Minibinder variants against a Single Cache domain-containing protein

The target was a Single Cache domain-containing protein from Pseudomonadota.

Target sequence: MKLRLNLSIFMFFLLPLQICFAHDHSTKGTEEEAKILLERAINILKVNEVVGLTMITIPSGGFHTKDLYPFCFNLDGVLMAHPYNLGASIKNFTSEDGKKLGEEMLTKAEEGKLSKISYVLPIYENGKLTEKKAEKTTLYTKVGGFVCASGFYK

Starting minibinder sequence: MTITPEKREEFFSEPKNQRYYKKQGKDLKKYLREQAKDPDSPYTKDQAEKALKLMNQVPDSAKDSAETAKRILTKIIQAVLVLMEPQ

Backbone model:
Amino acid sequence: MKLRLNLSIFMFFLLPLQICFAHDHSTKGTEEEAKILLERAINILKVNEVVGLTMITIPSGGFHTKDLYPFCFNLDGVLMAHPYNLGASIKNFTSEDGKKLGEEMLTKAEEGKLSKISYVLPIYENGKLTEKKAEKTTLYTKVGGFVCASGFYK
Amino acid sequence: MTITPEKREEFFSEPKNQRYYKKQGKDLKKYLREQAKDPDSPYTKDQAEKALKLMNQVPDSAKDSAETAKRILTKIIQAVLVLMEPQ
């Protein structure tokens, strides 16, 4: 059976409940939800590269829920699927706590293995840097010529 | 970290990124032609042909440029939206 039909039926059942909960519940995604999104992204990429990258990137692609989204970068560290930052480089991305996240993901990503890295980021409020910090964990893996990832806040 | 309009334009101005989207556009056209003929395709013949018609609005002979690369990406997005329509 083609995966396409099951996704359509699944999304239909969820729409009314999502509308009901959108006003009263946290927008914070869990690790399990991030893992499921990443696994779905990998599966779409295996079907067709540019179709998969496009579905990951666009809002109507079904990959953007709560504060979660997958993203993919090539082996040069350029984001080739990202809802906000398509074309940016993650190669020199360093966390608040000094981890070289781009280099680590490029170095350690393995096909067929789910890896994770935890790090600290600054919190922005109304576009302004605050003194608050947040811990984020990013799940990542290699698929074809890409590293794909999905992050969540603890 | 949000890409600025200037960094986005820089991305599409790089010849390697222009070549990437040109290749992906050609490969998607080939894929859609194959899907239109494949009885086991997850897409109907009409979906694949409609998506292919959109892709063909940027001919393979179009001059490489940032504008052409952005136009190819726009057509890829439109074609994928056609493929996502419920059947």
């Amino acid at each position: 059976m083609k995966l396409r039909l099951n996704l359509s039926i699944f999304m239909f059942f969820l729409l009314p409940l999502q509308i009901c909960f959108a006003h009263d519940h946290s927008t914070k995604g869990t690790e399990e939800e991030a893992k499921i999104l990443l696994e779905r992204a990998i599966n779409i990429l295996k079907v067709n590269e540019v179709v998969g990258l496009t579905m990951i990137t666009i809002p109507s692609g079904g990959f953007h829920t709560k504060d979660l989204y997958p993203f993919c970068f090539n082996l040069d560290g350029v984001l080739m699927a990202h809802p906000y930052n398509l074309g940016a480089s993650i190669k020199n991305f360093t966390s608040e706590d000094g981890k070289k996240l781009g280099e680590e993901m490029l170095t350690k990503a393995e096909e067929g293995k789910l890896s994770k890295i935890s790090y600290v980021l600054p919190i922005y409020e109304n576009g302004k840097l605050t003194e608050k910090k947040a811990e984020k964990t990013t799940l990542y893996t290699k698929v074809g010529g890409f590293v794909c990832a999905s992050g969540f806040y603890k | 970290m949000t890409i600025t309009p200037e960094k986005r334009e820089e991305f599409f101005s790089e010849p390697k990124n222009q070549r990437y989207y040109k290749k992906q556009g050609k490969d998607l056209k080939k894929y859609l032609r194959e899907q239109a003929k494949d009885p086991d395709s997850p897409y109907t013949k009409d979906q694949a042909e409609k998506a292919l018609k959109l892709m063909n609005q940027v001919p393979d002979s179009a001059k490489d440029s940032a504008e052409t690369a952005k136009r190819i990406l726009t057509k890829i997005i439109q074609a994928v939206l056609v493929l996502m329509e419920p059947q």

All structures and binding outcomes here were computed, and none was checked by experiment.

Round 1. The L83D variant was predicted to bind far less strongly than the starting design, which remained the incumbent. L83, on binder helix 4, had no consistent contact with the target, and the variant could not be placed reliably, so contacts did not explain the loss. Possibly a negative charge was poorly tolerated beside that helix's hydrophobic binding face.

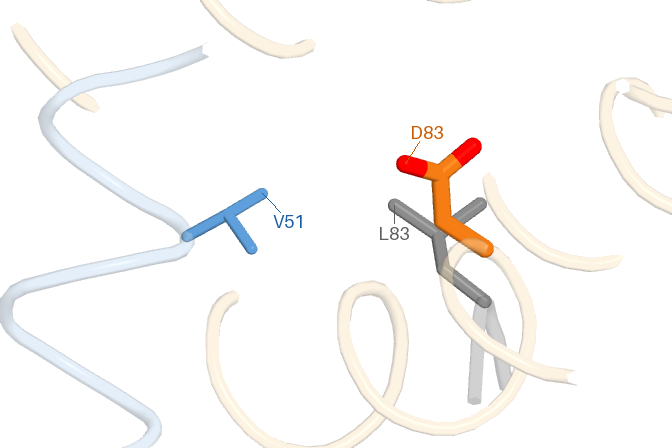
L83D near target V51, with the old side chain in gray, the new one in orange and the target in blue. Throughout, dashed lines are the polar contacts of just the one model drawn; the description keeps to bonds found in a majority of the models.

Round 2. With F11M, predicted binding held about steady, and the incumbent stayed. F11 on binder helix 1 had rested against target V78, M80 and G87, whereas methionine met target L86 and G87. The binder shifted, bringing its I3, Y20 and Y21 against target L86, F146 and M80, respectively. Those gains may have offset the loss of the ring.

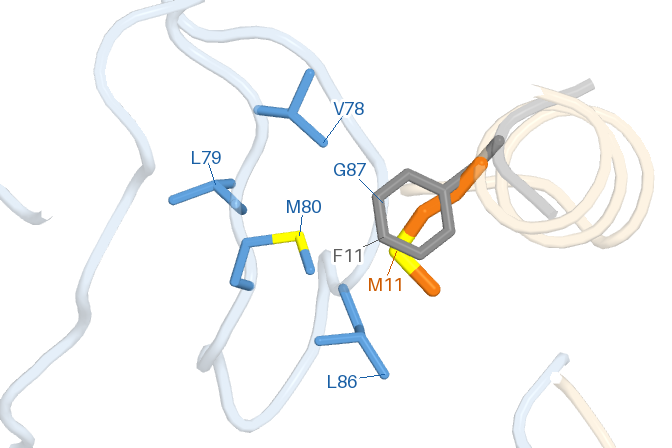
F11M beside target V78, M80, L86 and G87, with the old binder overlaid on the new pose.

Round 3. R8F+F11Y+I76T+L81M was modelled next, appeared to impair binding, and was dropped. On binder helix 1, R8 had grazed target Y84 and F11 had covered the patch around target M80. On helix 4, I76 and L81 had met target V50 and I58. No dependable binding geometry emerged. New hydroxyls at two hydrophobic contacts may have hurt, but no single mutation could be blamed.

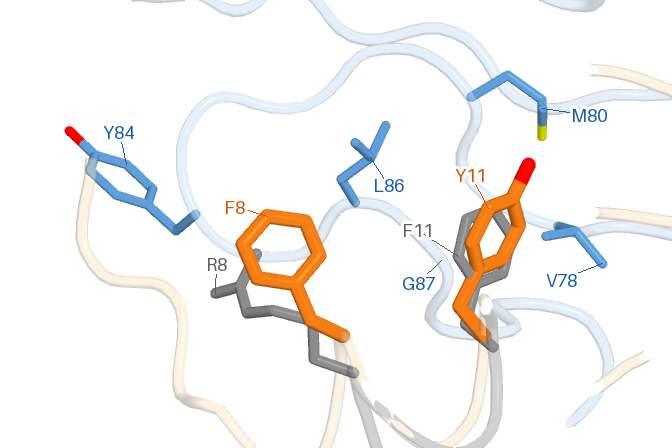
F11Y and R8F overlaid on the earlier pose, near target V78, M80, Y84 and G87.

Round 4. The computed outcome of M1A+Y31F+Y43F+K50R was an improvement in binding, and all four mutations were carried forward in a new incumbent. The binder's first residue lost its backbone hydrogen bond to target N85 and now only brushed it. F31 on helix 2 lay against target N48, as the tyrosine had, while binder positions 43 (a loop) and 50 (helix 3) had no lasting target contact before or after. The pose shifted, but the contacts did not reveal which mutation helped, or why.

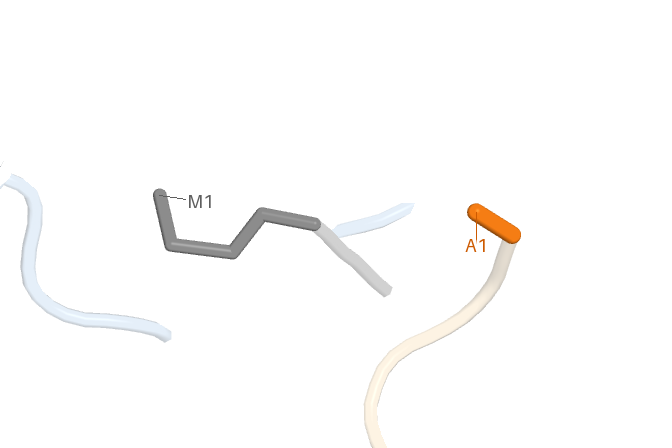
M1A, with the old binder overlaid on the new pose.

Round 5. The predicted effect of Q24M on binding was strongly negative, so glutamine stayed. Q24 on binder helix 2 had hydrogen-bonded to target E49 while leaning on target V50, and the variant found no convincing fit. Methionine could offer a nonpolar surface but no hydrogen-bond donor, which probably made it a poor neighbour for the carboxylate.

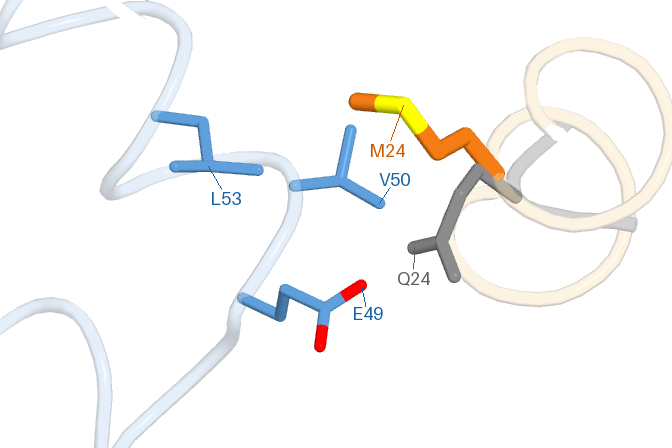
Q24M beside target E49, V50 and L53.

Round 6. For L28F+T74M+V80L+M84T, the prediction was severely impaired binding, and the incumbent stood. Binder L28 on helix 2 had touched target V50. On helix 4, V80 had sat against target V51 and T54, and M84 against target M55 and G61, while T74 had no regular partner. The variant's placement was uncertain. Larger side chains at 28 and 80 might have crowded the target helix, though neither was tested alone.

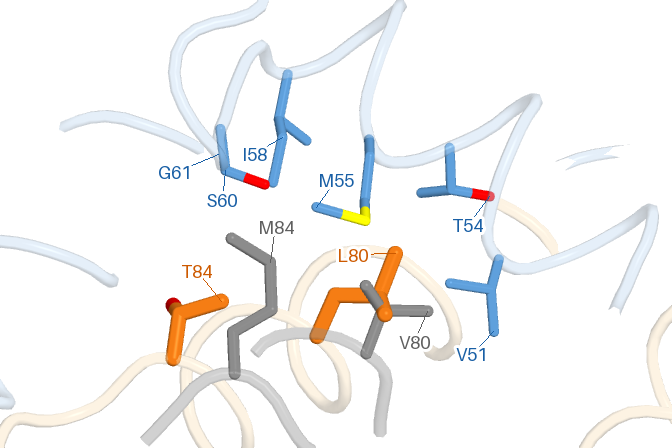
V80L and M84T near target V51, T54, M55 and G61.

Round 7. The I3V+Q24M+L73S+V80L variant seemed, in the prediction, to bind much less strongly than the incumbent and was set aside. I3, in the binder's N-terminal loop, had made a backbone hydrogen bond to target N85 and nestled against target G87 and A88. L73 on helix 4 had only skimmed target L86. No trustworthy complex resulted. Since Q24M alone had been very damaging, this said little about the other three mutations.

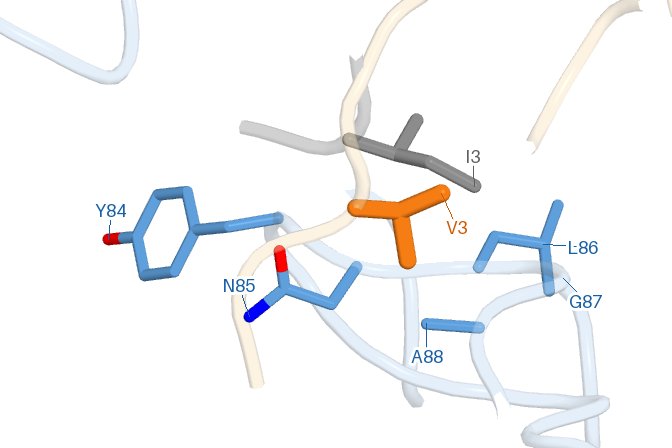
I3V overlaid on the earlier pose, beside target N85, G87 and A88.

Round 8. Introducing Y20I gave much looser predicted binding, so it was not kept. Y20 on binder helix 2 had hydrogen-bonded to target E49 and pressed against target M80, whereas isoleucine scarcely reached target N74 and M80. Elsewhere, binder F11 lost target M80, binder Q24 lost its hydrogen bond to target E49, and binder M84 lost target M55. The shorter, branched side chain probably underfilled a site that helped seat the whole binder.

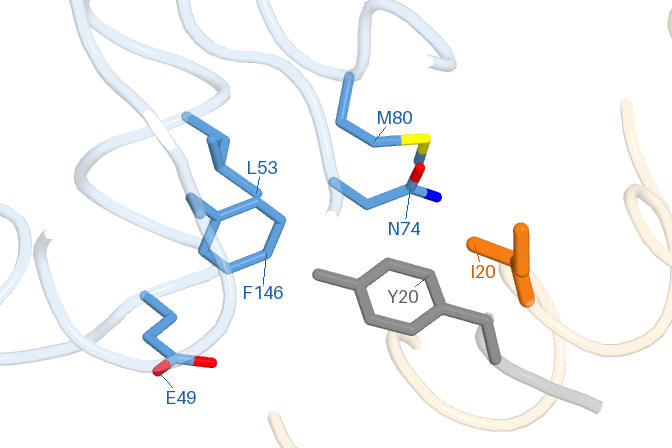
Y20I among target E49, N74, M80 and F146.

Round 9. When A1M+F31Y+D64M+I76Q was modelled, it appeared to weaken binding greatly, and the incumbent remained. The first two mutations reversed part of round 4, next to target N85 and N48, and binder D64 lay in a loop without persistent target contact. I76Q put a polar amide where isoleucine had met target V50. That was a plausible culprit, but with no reliable pose, this round could not separate the four.

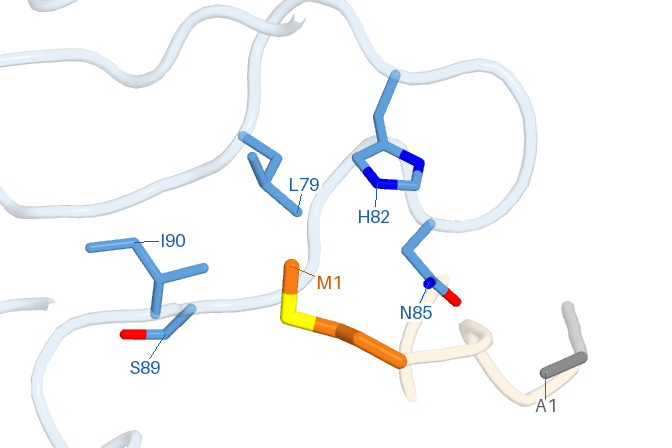
A1M overlaid on the earlier pose, near target H82, N85 and S89.

Round 10. For I76F, the computed outcome was a large loss of binding, and isoleucine was retained. Binder I76 had fitted against V50 on a target helix, and with phenylalanine there the binder had no well-defined position. Both side chains are hydrophobic, so the likely problem was shape, with a broad, rigid ring too bulky for the space between the helices.

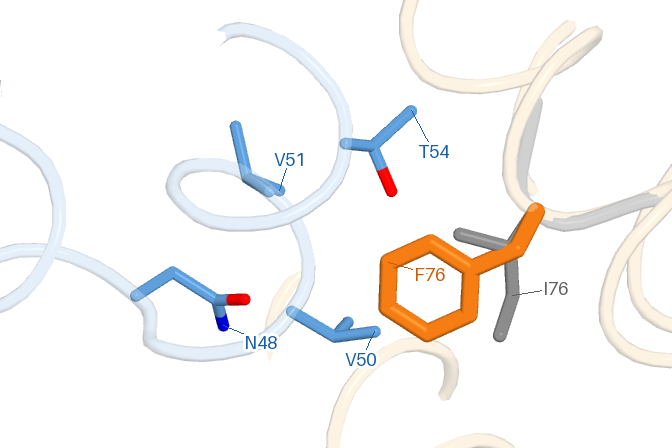
I76F overlaid on the earlier pose, near target N48, V50, V51 and T54.

Round 11. The effect of I76Q alone on predicted binding was sharply negative, leaving the incumbent in place. No credible arrangement replaced the original contact with target V50, whose methyl groups offer an amide nothing to hydrogen-bond with. This mutation could therefore have accounted for round 9 by itself. Taken with I76F, it suggested that binder position 76 needed to be both nonpolar and compact.

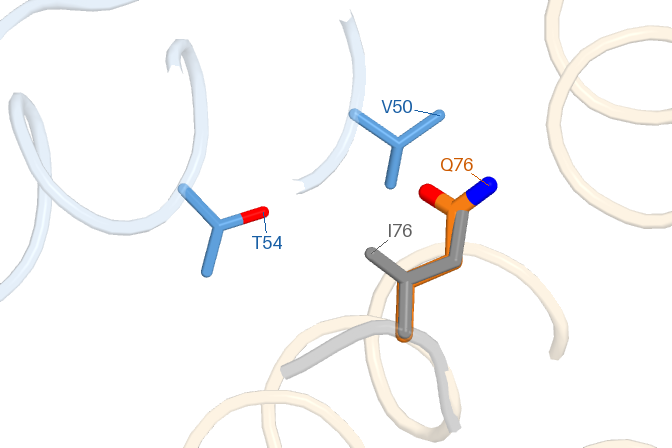
I76Q beside target V50 and T54.

Round 12. The prediction for T2L+Q24R+L28Y+M84T was impaired binding, and the set was discarded. Binder R24 formed a salt bridge with target E49 and kept target V50, Y28 reached target V51 as well as V50, and V80 gained target I58. However, binder T84 held target M55 but lost G61, and the light contact of binder position 2 moved from target N85 to P83 and Y84. Binder I3 also lost its backbone hydrogen bond to target N85 and its contact with A88. The losses near the binder's two ends may have outweighed the new salt bridge.

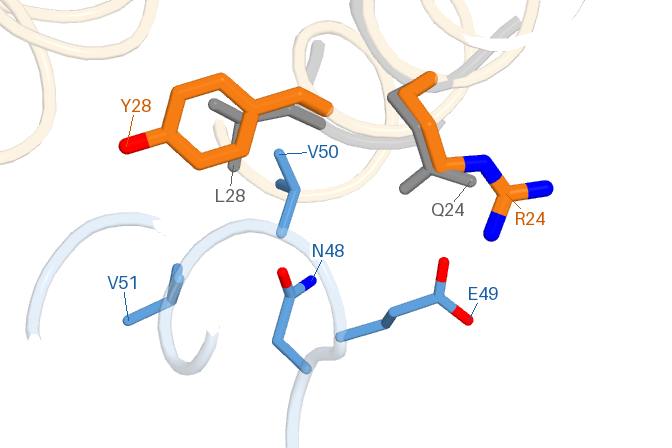
L28Y and Q24R beside target E49, V50 and V51.

Round 13. The F11L+L28I+Q78F+V80S variant was expected to bind far more weakly than the incumbent and went no further. It removed the binder's ring from target V78, M80 and G87, altered the branching against target V50, and put a small polar serine opposite target V51 and T54. Q78 on binder helix 4 had made no stable contact. The variant could not be positioned with confidence, perhaps because several hydrophobic contacts were disturbed together.

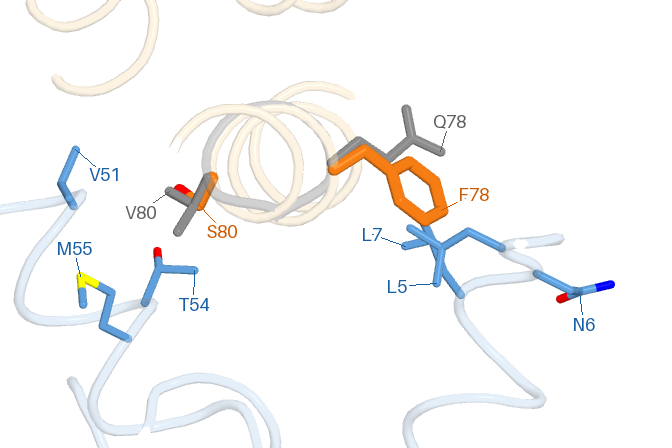
V80S and Q78F overlaid on the earlier pose, with target residues including V51, T54 and M55.

Round 14. Introducing A1R left predicted binding about level, and alanine stayed. Arginine at the binder's N-terminus restored the backbone hydrogen bond to target N85, which alanine had only brushed, but binder Q24 lost its hydrogen bond to target E49. The two changes may have cancelled, or neither bond mattered much by itself.

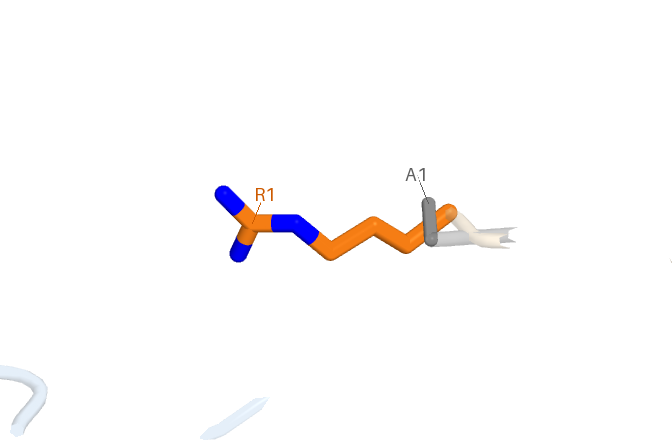
A1R at the binder's N-terminus.

Round 15. M84Y was modelled and appeared to impair binding severely, so methionine was kept. Near the end of binder helix 4, M84 had lain against target M55 and G61, and the tyrosine variant had no clear binding mode. A flexible methionine could presumably follow the surface where the target helix gave way to a loop, as a stiff ring could not.

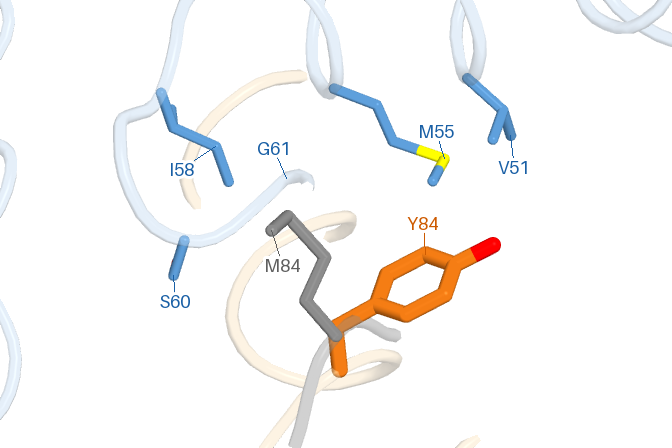
M84Y near target M55, I58, S60 and G61.

Round 16. The outcome of Y20F was a large improvement in predicted binding, making this variant the incumbent. Removing the hydroxyl cost binder position 20 its hydrogen bond to target E49, but the ring stayed on target M80 and also engaged target F146. Alongside Y20I, this suggested that the site favored a full aromatic ring without a polar tip. Stripping water from the hydroxyl may have cost more than its hydrogen bond repaid.

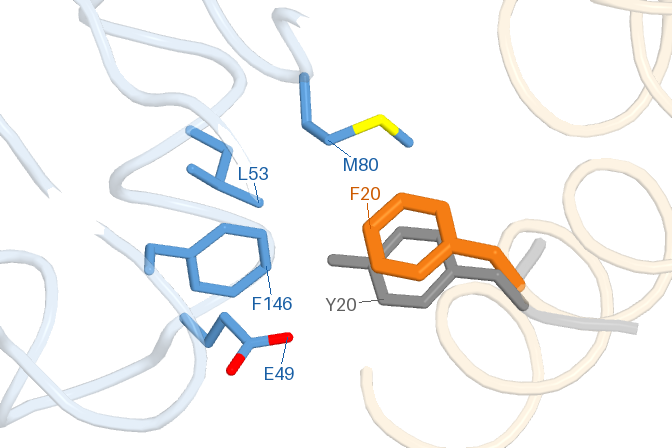
Y20F among target E49, L53, M80 and F146.

Round 17. The computed effect of Y21M+Q24Y+F31H+L83W on binding was heavily negative, and none of it was kept. Binder Q24 and F31 had contacted target V50 and N48, respectively. Binder Y21 had only skirted target M80 and L86, as had L83 with target V51. Without a reliable complex, the cause stayed open, although added bulk at 24 and 83 or a more polar ring at 31 could have contributed.

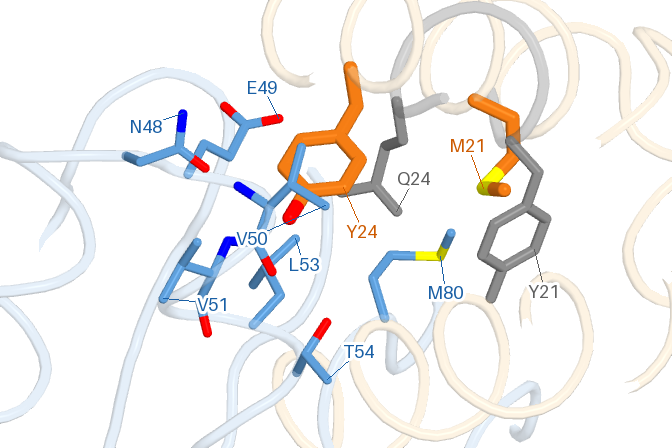
Q24Y and Y21M overlaid on the earlier pose, near target E49, V50 and M80.

Round 18. For L81K, the prediction was improved binding, and the variant became the incumbent. Lysine on binder helix 4 lay against target I58 as leucine had, while binder F31 gained contacts with target V47 and V51. Lysine's methylene groups probably preserved the nonpolar contact while its charge stayed in water. No salt bridge appeared at this position, so the gain may have come from a subtle reseating of the binder.

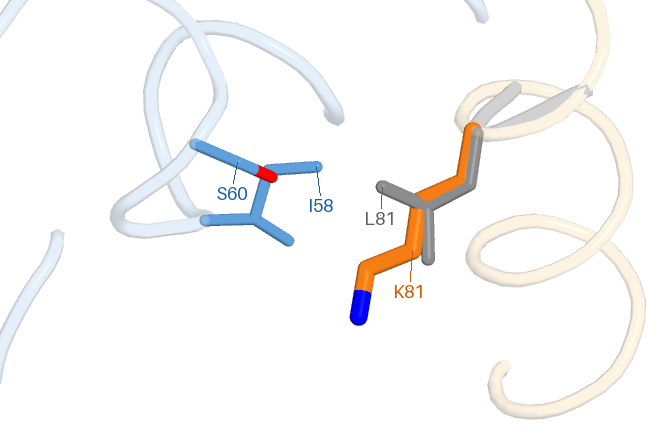
L81K beside target I58 and S60.

The best design overall was the round 18 variant, which carried M1A+Y20F+Y31F+Y43F+K50R+L81K and was predicted to bind far better than the start, with a confidently modelled interface.

Final sequence: ATITPEKREEFFSEPKNQRFYKKQGKDLKKFLREQAKDPDSPFTKDQAERALKLMNQVPDSAKDSAETAKRILTKIIQAVKVLMEPQ

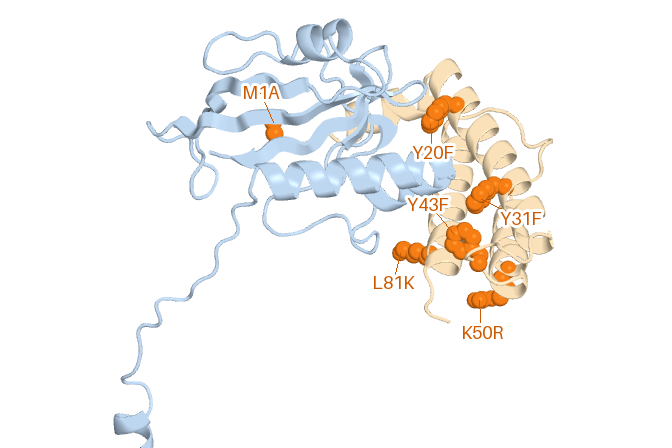
The whole final complex, with the target in pale blue, the binder in pale orange and side chains that differ from the start as orange spheres.

The predictions favored a mostly hydrophobic interface in two patches. At the target's strands, they favored binder F20 against target M80 and F146, the clearest single gain, with tyrosine much poorer and isoleucine poorer still. Binder F11 covered target V78, M80 and G87, though methionine did about as well. Along the target's helical surface, they favored aliphatic side chains of modest size: binder L28 and I76 at target V50, V80 at target V51 and T54, and I77 at target I58. Flanking these were binder F31 at target V47, N48 and V51, lysine in preference to leucine at 81, and a flexible M84 at target G61.

Polar contacts completed the favored interface. Binder Q24 hydrogen-bonded to target E49, the I3 backbone to target N85, and R8 to the backbone of target Y84 and L86, while binder K16 formed a salt bridge with target D76. Of these, only Q24 was mutated alone, and glutamine was strongly preferred to methionine.

Elsewhere on the binder, the predictions argued against a bulky ring or a polar amide at 76, aspartate at 83 and tyrosine at 84. They also gave little reason to pursue extra polar bonds to target E49 at the expense of a close nonpolar fit.